# Shaping a nanobody against Elongator complex protein 5

The target is Elongator complex protein 5 from Marasmiineae, or possibly one domain of it.

Target sequence: MFSPFDLPIPISILITDELSSPADFALHQYLISHIKEKKNSLQIVLSVSEGLTRWQSISAKSNIDLPKQIAAETFHLIDVTSALESDKVASGSTPPSPFHALYEQIVSLFEKNKAAGRDSDALVILDDISSLEWVGYSASDLCRLCRALRALCLKNQATLIIRHHLVQTSGEMDPLFRHLHALCMYHLDVQPLTSGRSGAVSGQIALHPGPNAFSTLPSLVKVRSRSAALQYRLTDGNAVFFERGSSRGVL

Starting nanobody, numbered sequentially rather than by an antibody scheme: ELQLVESGGGLVQAGGSLTVSCAASGSTDNILVMGWSRQAPGKERELVAEIQSTGRTRYADTVKGRFTISRDNAKNTLYLQMNSLKPEDTAMYYCAAITFDSTNWEESYYWGQGTQVTVSG

Every structure and change in binding described here is a computational prediction, unconfirmed by measurement.

## 1. R56F, I98L, T103R and E107P

Q: Binder Arg56 contacts target Ile9 and Pro10, Ile98 rests on target Phe214, Thr103 grazes target Pro96, and Glu107 forms a salt bridge with target Arg150. What do R56F, I98L, T103R and E107P do together?

A: The mutant is far less likely to bind, by the model, and has no reliable pose. Proline cannot keep the salt bridge and may distort the CDR3 loop, though no mutation is isolated. The starting design remains the template.

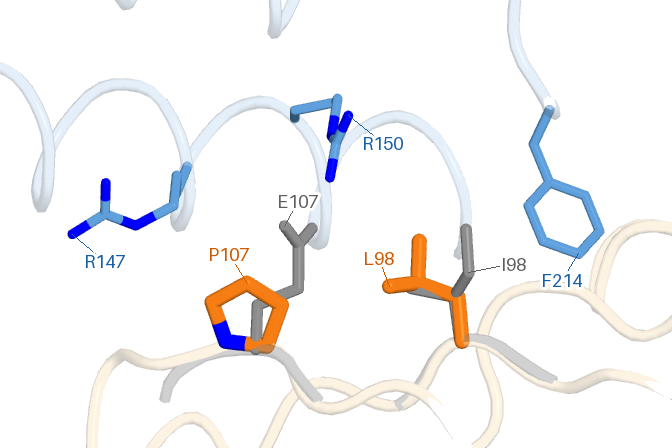
E107P and I98L laid onto the template's pose near target Arg147, Arg150 and Phe214, with old side chains gray, new ones orange and target residues blue. Throughout, dashed lines are the polar contacts of just the one model drawn; the text follows the consensus of the predictions, so the two can differ.

## 2. R56F and W105V

Q: Binder Arg56 hydrogen-bonds to the backbone of target Ile9, while Trp105 in CDR3 nestles among target Ser97, Phe99, His100, Tyr103, Arg144, Leu145 and Ala148. How does R56F with W105V fare?

A: Predicted binding becomes much less likely, so the template stays. The model cannot place this mutant with confidence. Valine is probably too small for that broad patch, although R56F may contribute.

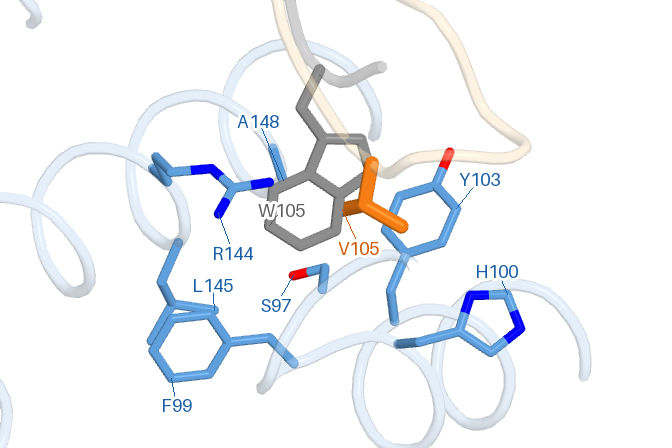
W105V among target residues including Phe99, His100, Tyr103 and Arg144.

## 3. L32F and V33Y

Q: In the binder's CDR1, Leu32 lies against target Ala151, Leu154 and Lys155, and Val33 against target Phe214. What happens with L32F and V33Y?

A: The model rates the pair far less likely to bind, and neither is kept. No convincing pose emerges. One or both rings may crowd a surface that the smaller side chains already reach.

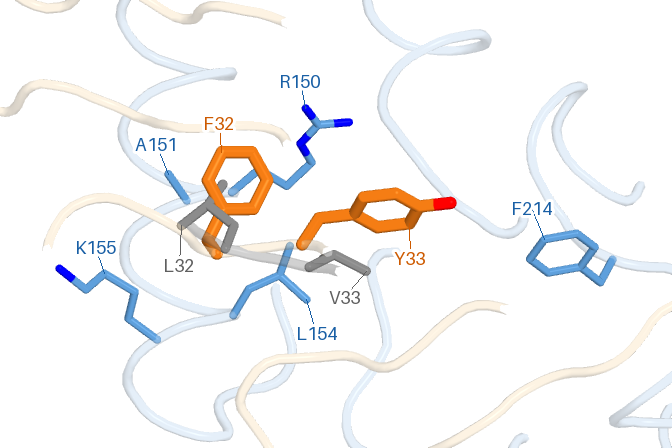
L32F and V33Y beside target Ala151, Leu154, Lys155 and Phe214.

## 4. S53G, R58T, Y59F and W105N

Q: In the binder's CDR2, Ser53 brushes target Lys155, Arg58 leans on target Leu217, and Tyr59 skims target Pro218. Binder Trp105 covers the patch around target Tyr103. What follows from S53G, R58T, Y59F and W105N?

A: This mutant is much less likely to bind in the prediction, and the template is unchanged. Its position is uncertain. Trading a large ring for a small polar amide is a plausible cause, but the CDR2 mutations could also matter.

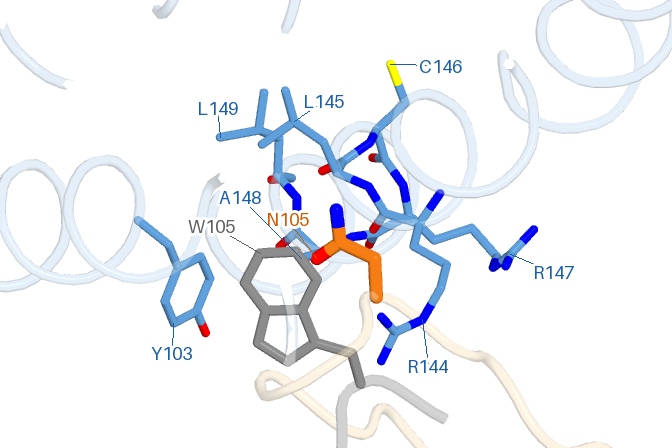
W105N laid onto the template's pose near target Tyr103, Arg144, Leu145 and Ala148.

## 5. T103R

Q: Binder Thr103, in CDR3, only just reaches target Pro96. What does T103R do alone?

A: By the model, binding is about as likely as before, and the template stands. The arginine finds no lasting partner, suggesting that it faces solvent.

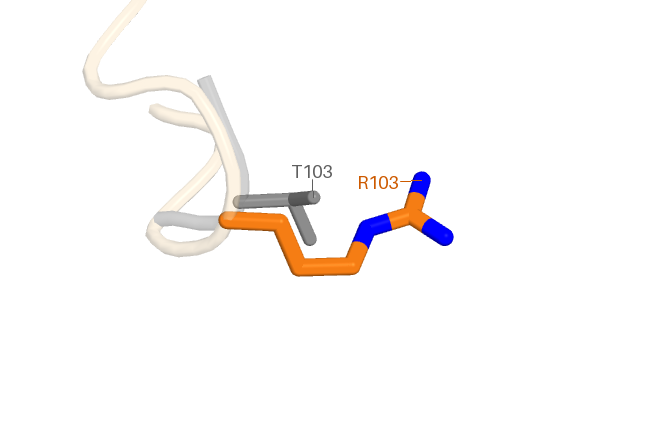
T103R, with no target residue close enough to be drawn.

## 6. D29S and R58N

Q: Binder Asp29, in CDR1, has no stable target contact, while Arg58 rests on target Leu217. What comes of D29S with R58N?

A: The computed likelihood of binding hardly moves, so neither is adopted. Ser29 grazes target Lys155, and Asn58 loses the Leu217 contact, which seems to contribute little.

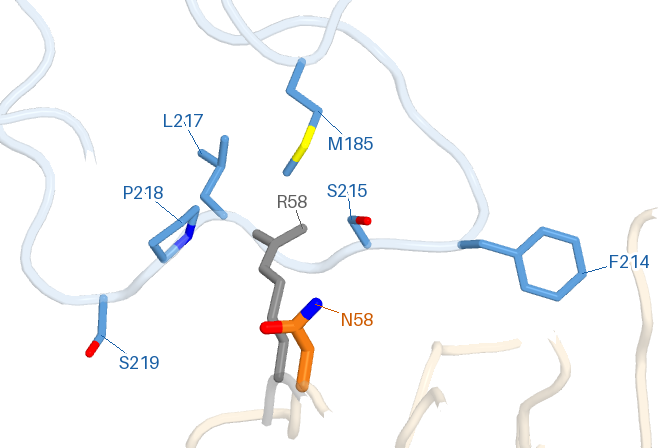
R58N near target Met185, Phe214 and Leu217.

## 7. I98F and E107D

Q: In the binder's CDR3, Ile98 touches target Phe214 and Glu107 pairs with target Arg150. How do I98F and E107D change things?

A: The mutant is more likely to bind, by the model, and becomes the template. Phe98 lies against target Arg150, and Asp107 forms salt bridges with both target Arg147 and Arg150, while binder Leu32 loses target Lys155. The shorter acid may sit better between the arginines, but the two mutations cannot be separated here.

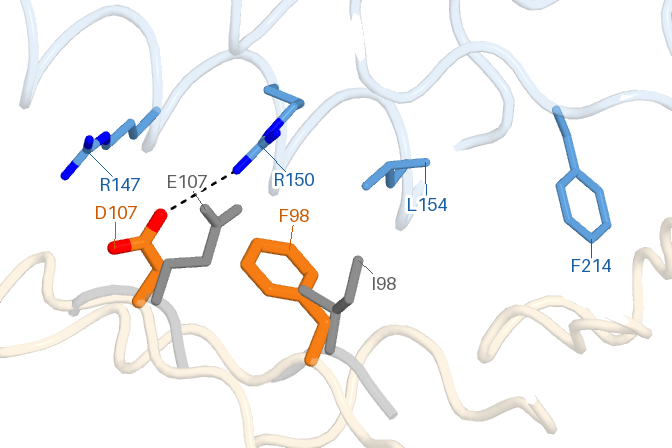
E107D and I98F with target Arg147, Arg150, Leu154 and Phe214.

## 8. W105L

Q: Binder Trp105 spans two target stretches, one around His100 and Tyr103, the other around Arg144 and Ala148. What is the effect of W105L?

A: Leucine makes modelled binding less likely, so tryptophan stays. Leu105 reaches only target His100 and Tyr103. Binder Phe100 and Ser102 pick up target Tyr103, and Glu106 pairs with target Arg144, yet these gains apparently cannot replace a broad ring.

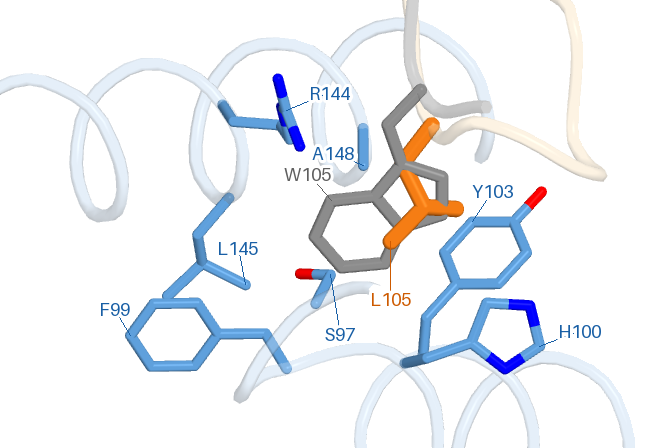
W105L amid target His100, Tyr103, Arg144, Ala148 and their neighbours.

## 9. S102L and Y109Q

Q: In the binder's CDR3, Ser102 lightly touches target His100 and Tyr103, and Tyr109 brushes target Arg150. Where do S102L and Y109Q lead?

A: The model judges binding far less likely and offers no dependable pose. The template is retained. Such light contacts do not explain so large a drop.

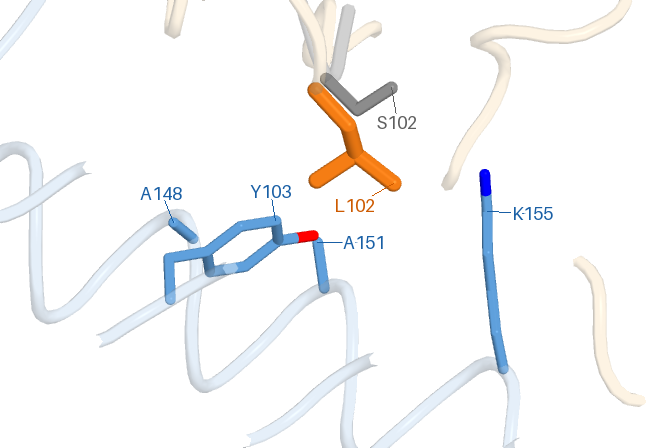
S102L near target Tyr103, Ala148, Ala151 and Lys155.

## 10. R56F, Y59T, T103R and W105F

Q: Binder Arg56 sits on target Pro10, Tyr59 has no lasting contact, Thr103 skims target Pro96 and His100, and Trp105 fills its broad patch. What about R56F, Y59T, T103R and W105F?

A: Together they make predicted binding more likely, and all four enter the template. Phe56 keeps target Pro10, Thr59 grazes target Leu217, and Arg103 brushes target Pro96. Phe105 retains the whole patch except target Leu145, suggesting that a smaller aromatic ring suffices. Binder Phe100 and Ser102 gain target Tyr103, while Asn104 loses its backbone hydrogen bond to target Arg144. No single mutation can take the credit.

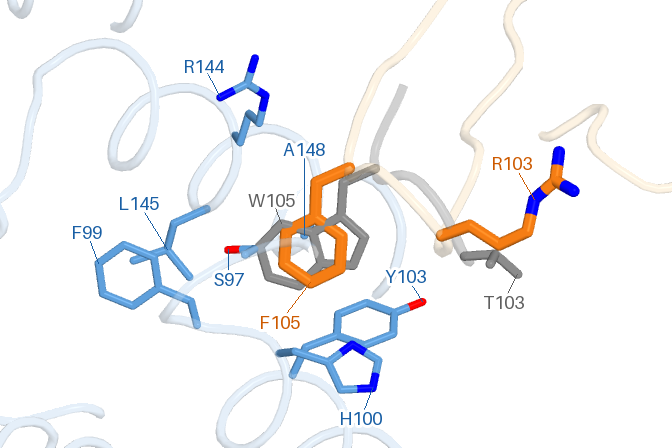
W105F and T103R with target Phe99, His100, Tyr103, Arg144 and nearby residues.

## 11. F56R

Q: Binder Phe56 rests against target Pro10. What does the reversal F56R do?

A: The mutant is about equally likely to bind, by the model, and the template keeps Phe56. Arginine also lies on Pro10, though binder Arg58 loses target Met185. Either side chain seems adequate, so R56F probably does not drive the previous gain alone.

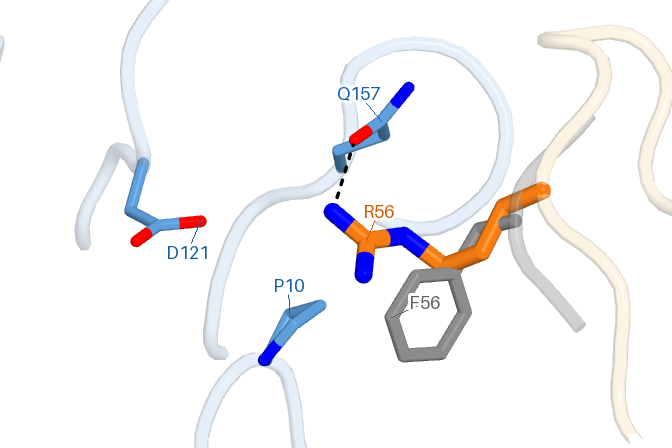
F56R beside target Pro10, Asp121 and Gln157.

## 12. D107S

Q: Binder Asp107 forms salt bridges with target Arg147 and Arg150. How does D107S fare?

A: Binding is predicted to be far less likely, and aspartate stays. Ser107 still touches and hydrogen-bonds to target Arg147, but the salt bridges vanish and the nanobody shifts. Binder Val33 and Ala96 gain target Phe214, while Phe100 loses target Arg147 and Glu106 loses target Arg144. This lone mutation suggests that the negative charge anchors the loop.

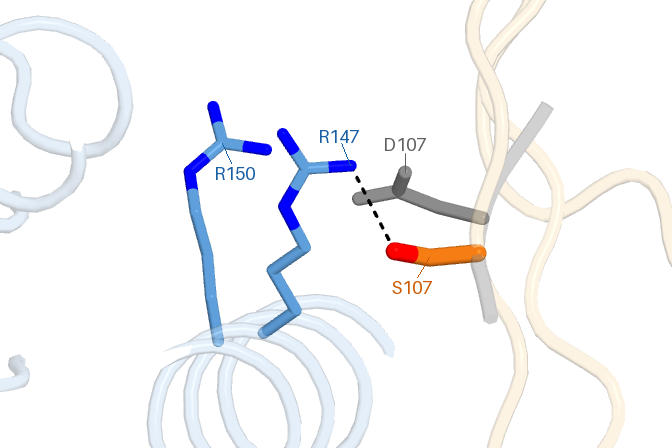
D107S with target Arg147 and Arg150.

## 13. T54I, R58M, F100I and S102M

Q: Binder Thr54 touches target Lys155 and hydrogen-bonds to target Gln157, and Arg58 meets target Met185 and Phe214. Binder Phe100 covers target Tyr103, Arg147, Ala148 and Ala151, with Ser102 also on that tyrosine. What do T54I, R58M, F100I and S102M bring?

A: They leave the nanobody much less likely to bind in the model, with no settled pose, and are dropped. Losing the threonine hydroxyl or the phenylalanine ring could be responsible, as could extra bulk at 102.

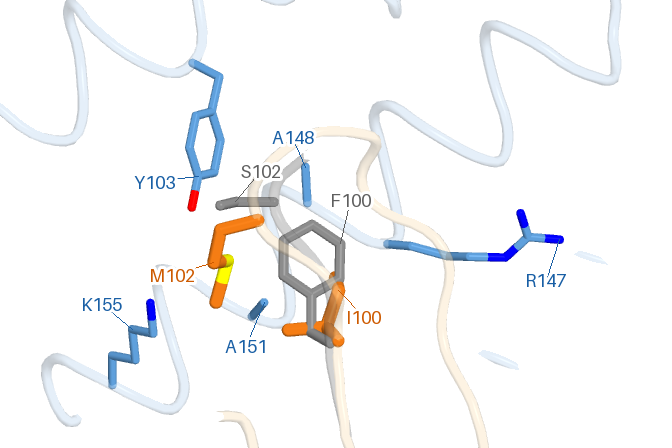
F100I and S102M laid onto the template's pose near target Tyr103, Arg147, Ala148 and Ala151.

## 14. N104D and F105A

Q: Binder Asn104 grazes target Arg144, and Phe105 occupies the patch between target Tyr103 and Arg144. What results from N104D with F105A?

A: By the model, this mutant is far less likely to bind, so the template holds. No trustworthy pose is found. Alanine probably leaves the ring's space empty, though N104D is not tested separately.

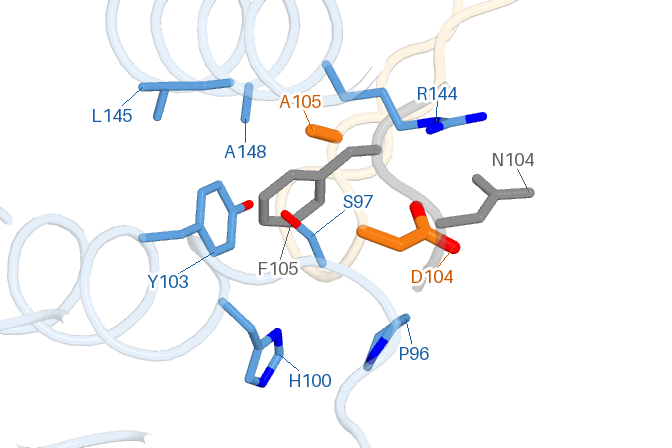
F105A and N104D laid onto the template's pose near target His100, Tyr103 and Arg144.

## 15. F98L

Q: Binder Phe98 presses against target Arg150 and Leu154. What does F98L change?

A: The model finds the mutant more likely to bind, and it becomes the template. Leu98 only skims target Arg150, Leu154 and Phe214. Binder Val33 and Ala96 gain Phe214 as binder Arg58 loses it, and Tyr109 gains a hydrogen bond to target Arg150. The smaller side chain may give its neighbours room to settle.

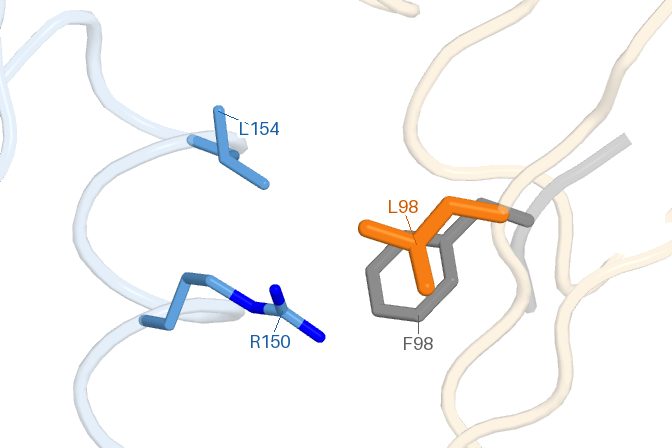
F98L beside target Arg150 and Leu154.

## 16. L32V, L98K, R103Y and E106Q

Q: Binder Leu32 contacts target Ala151, Leu154 and Lys155, and Leu98 brushes target Arg150, Leu154 and Phe214. Binder Arg103 grazes target Pro96, and Glu106 pairs with target Arg144 and Arg147. How do L32V, L98K, R103Y and E106Q turn out?

A: Computed binding is much less likely, and none is carried forward. The pose is unresolved. Removing an acid and adding a lysine beside the target's arginines probably spoils the charge match, although the other mutations may share the blame.

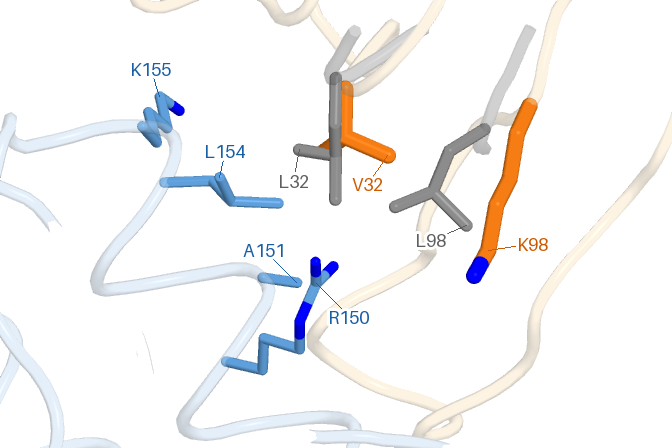
L32V and L98K near target Arg150, Ala151, Leu154 and Lys155.

## 17. L98F and Y109L

Q: Binder Leu98 lightly meets target Arg150, Leu154 and Phe214, while Tyr109 hydrogen-bonds to target Arg150 and Asn212 and rests on target Phe214. What happens with L98F and Y109L?

A: The pair is far less likely to bind, by the model, and the template stays. The nanobody moves, putting Phe98 on target Pro209 and Leu109 just within reach of target Leu217. Binder Val33, Phe56 and Asp61 lose target Leu154, Pro10 and Ser219, respectively. L98F undoes a predicted gain, and losing the tyrosine's hydrogen bonds probably adds to the cost.

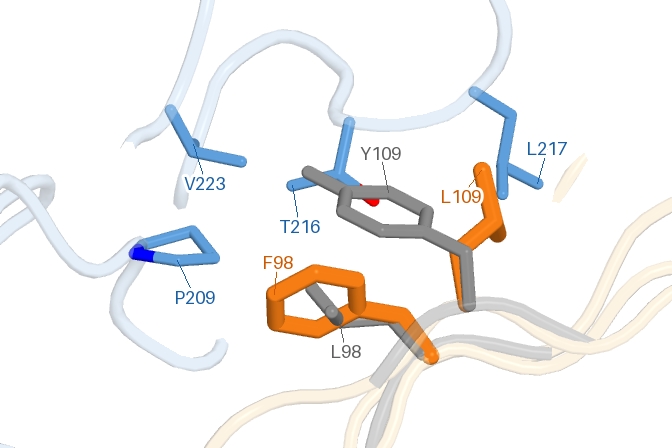
L98F and Y109L, with the old binder laid onto the new pose, near target Pro209, Thr216, Leu217 and Val223.

## What the target wants from a binder

The best design is mutant 15, which the model rates far more likely to bind than the start. It carries R56F, Y59T, I98L, T103R, W105F and E107D.

Final sequence: ELQLVESGGGLVQAGGSLTVSCAASGSTDNILVMGWSRQAPGKERELVAEIQSTGFTRTADTVKGRFTISRDNAKNTLYLQMNSLKPEDTAMYYCAALTFDSRNFEDSYYWGQGTQVTVSG

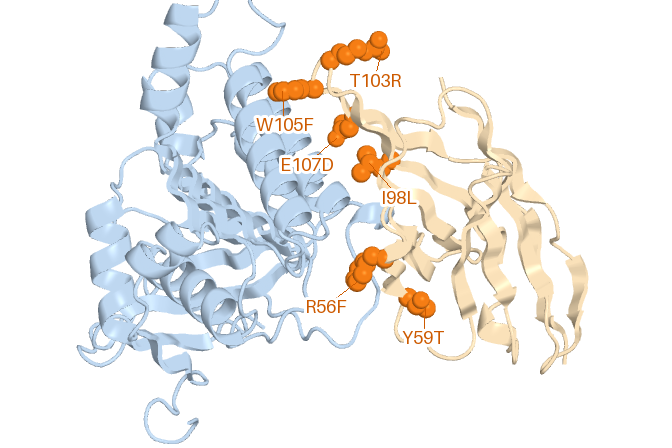
The whole final complex, with the target pale blue, the binder pale orange and side chains that differ from the start as orange spheres.

The predictions favor acids facing the target's Arg144, Arg147 and Arg150. Binder Asp107 has the clearest support, with Glu106 beside it. They also favor an aromatic ring at binder position 105, either phenylalanine or tryptophan, spanning the patch from target His100 and Tyr103 to Arg144 and Ala148. Binder Phe100 extends that packing.

Around this core, binder Leu32 and Val33 cover target Leu154, and Thr54 hydrogen-bonds to target Gln157. Binder Val33, Leu47, Ala96, Tyr109 and Trp111 surround target Phe214, with the tyrosine also supplying hydrogen bonds. Leucine is preferred to phenylalanine at binder position 98, while 56 accepts arginine or phenylalanine and 103 accepts threonine or arginine.

The predictions argue against removing the binder's charge at 107 or its ring at 105. More tentatively, since these mutations appear only in combinations, they disfavor bulkier side chains at 32, 33 and 102, a positive charge at 98, and the loss of Phe100, Glu106 or Tyr109.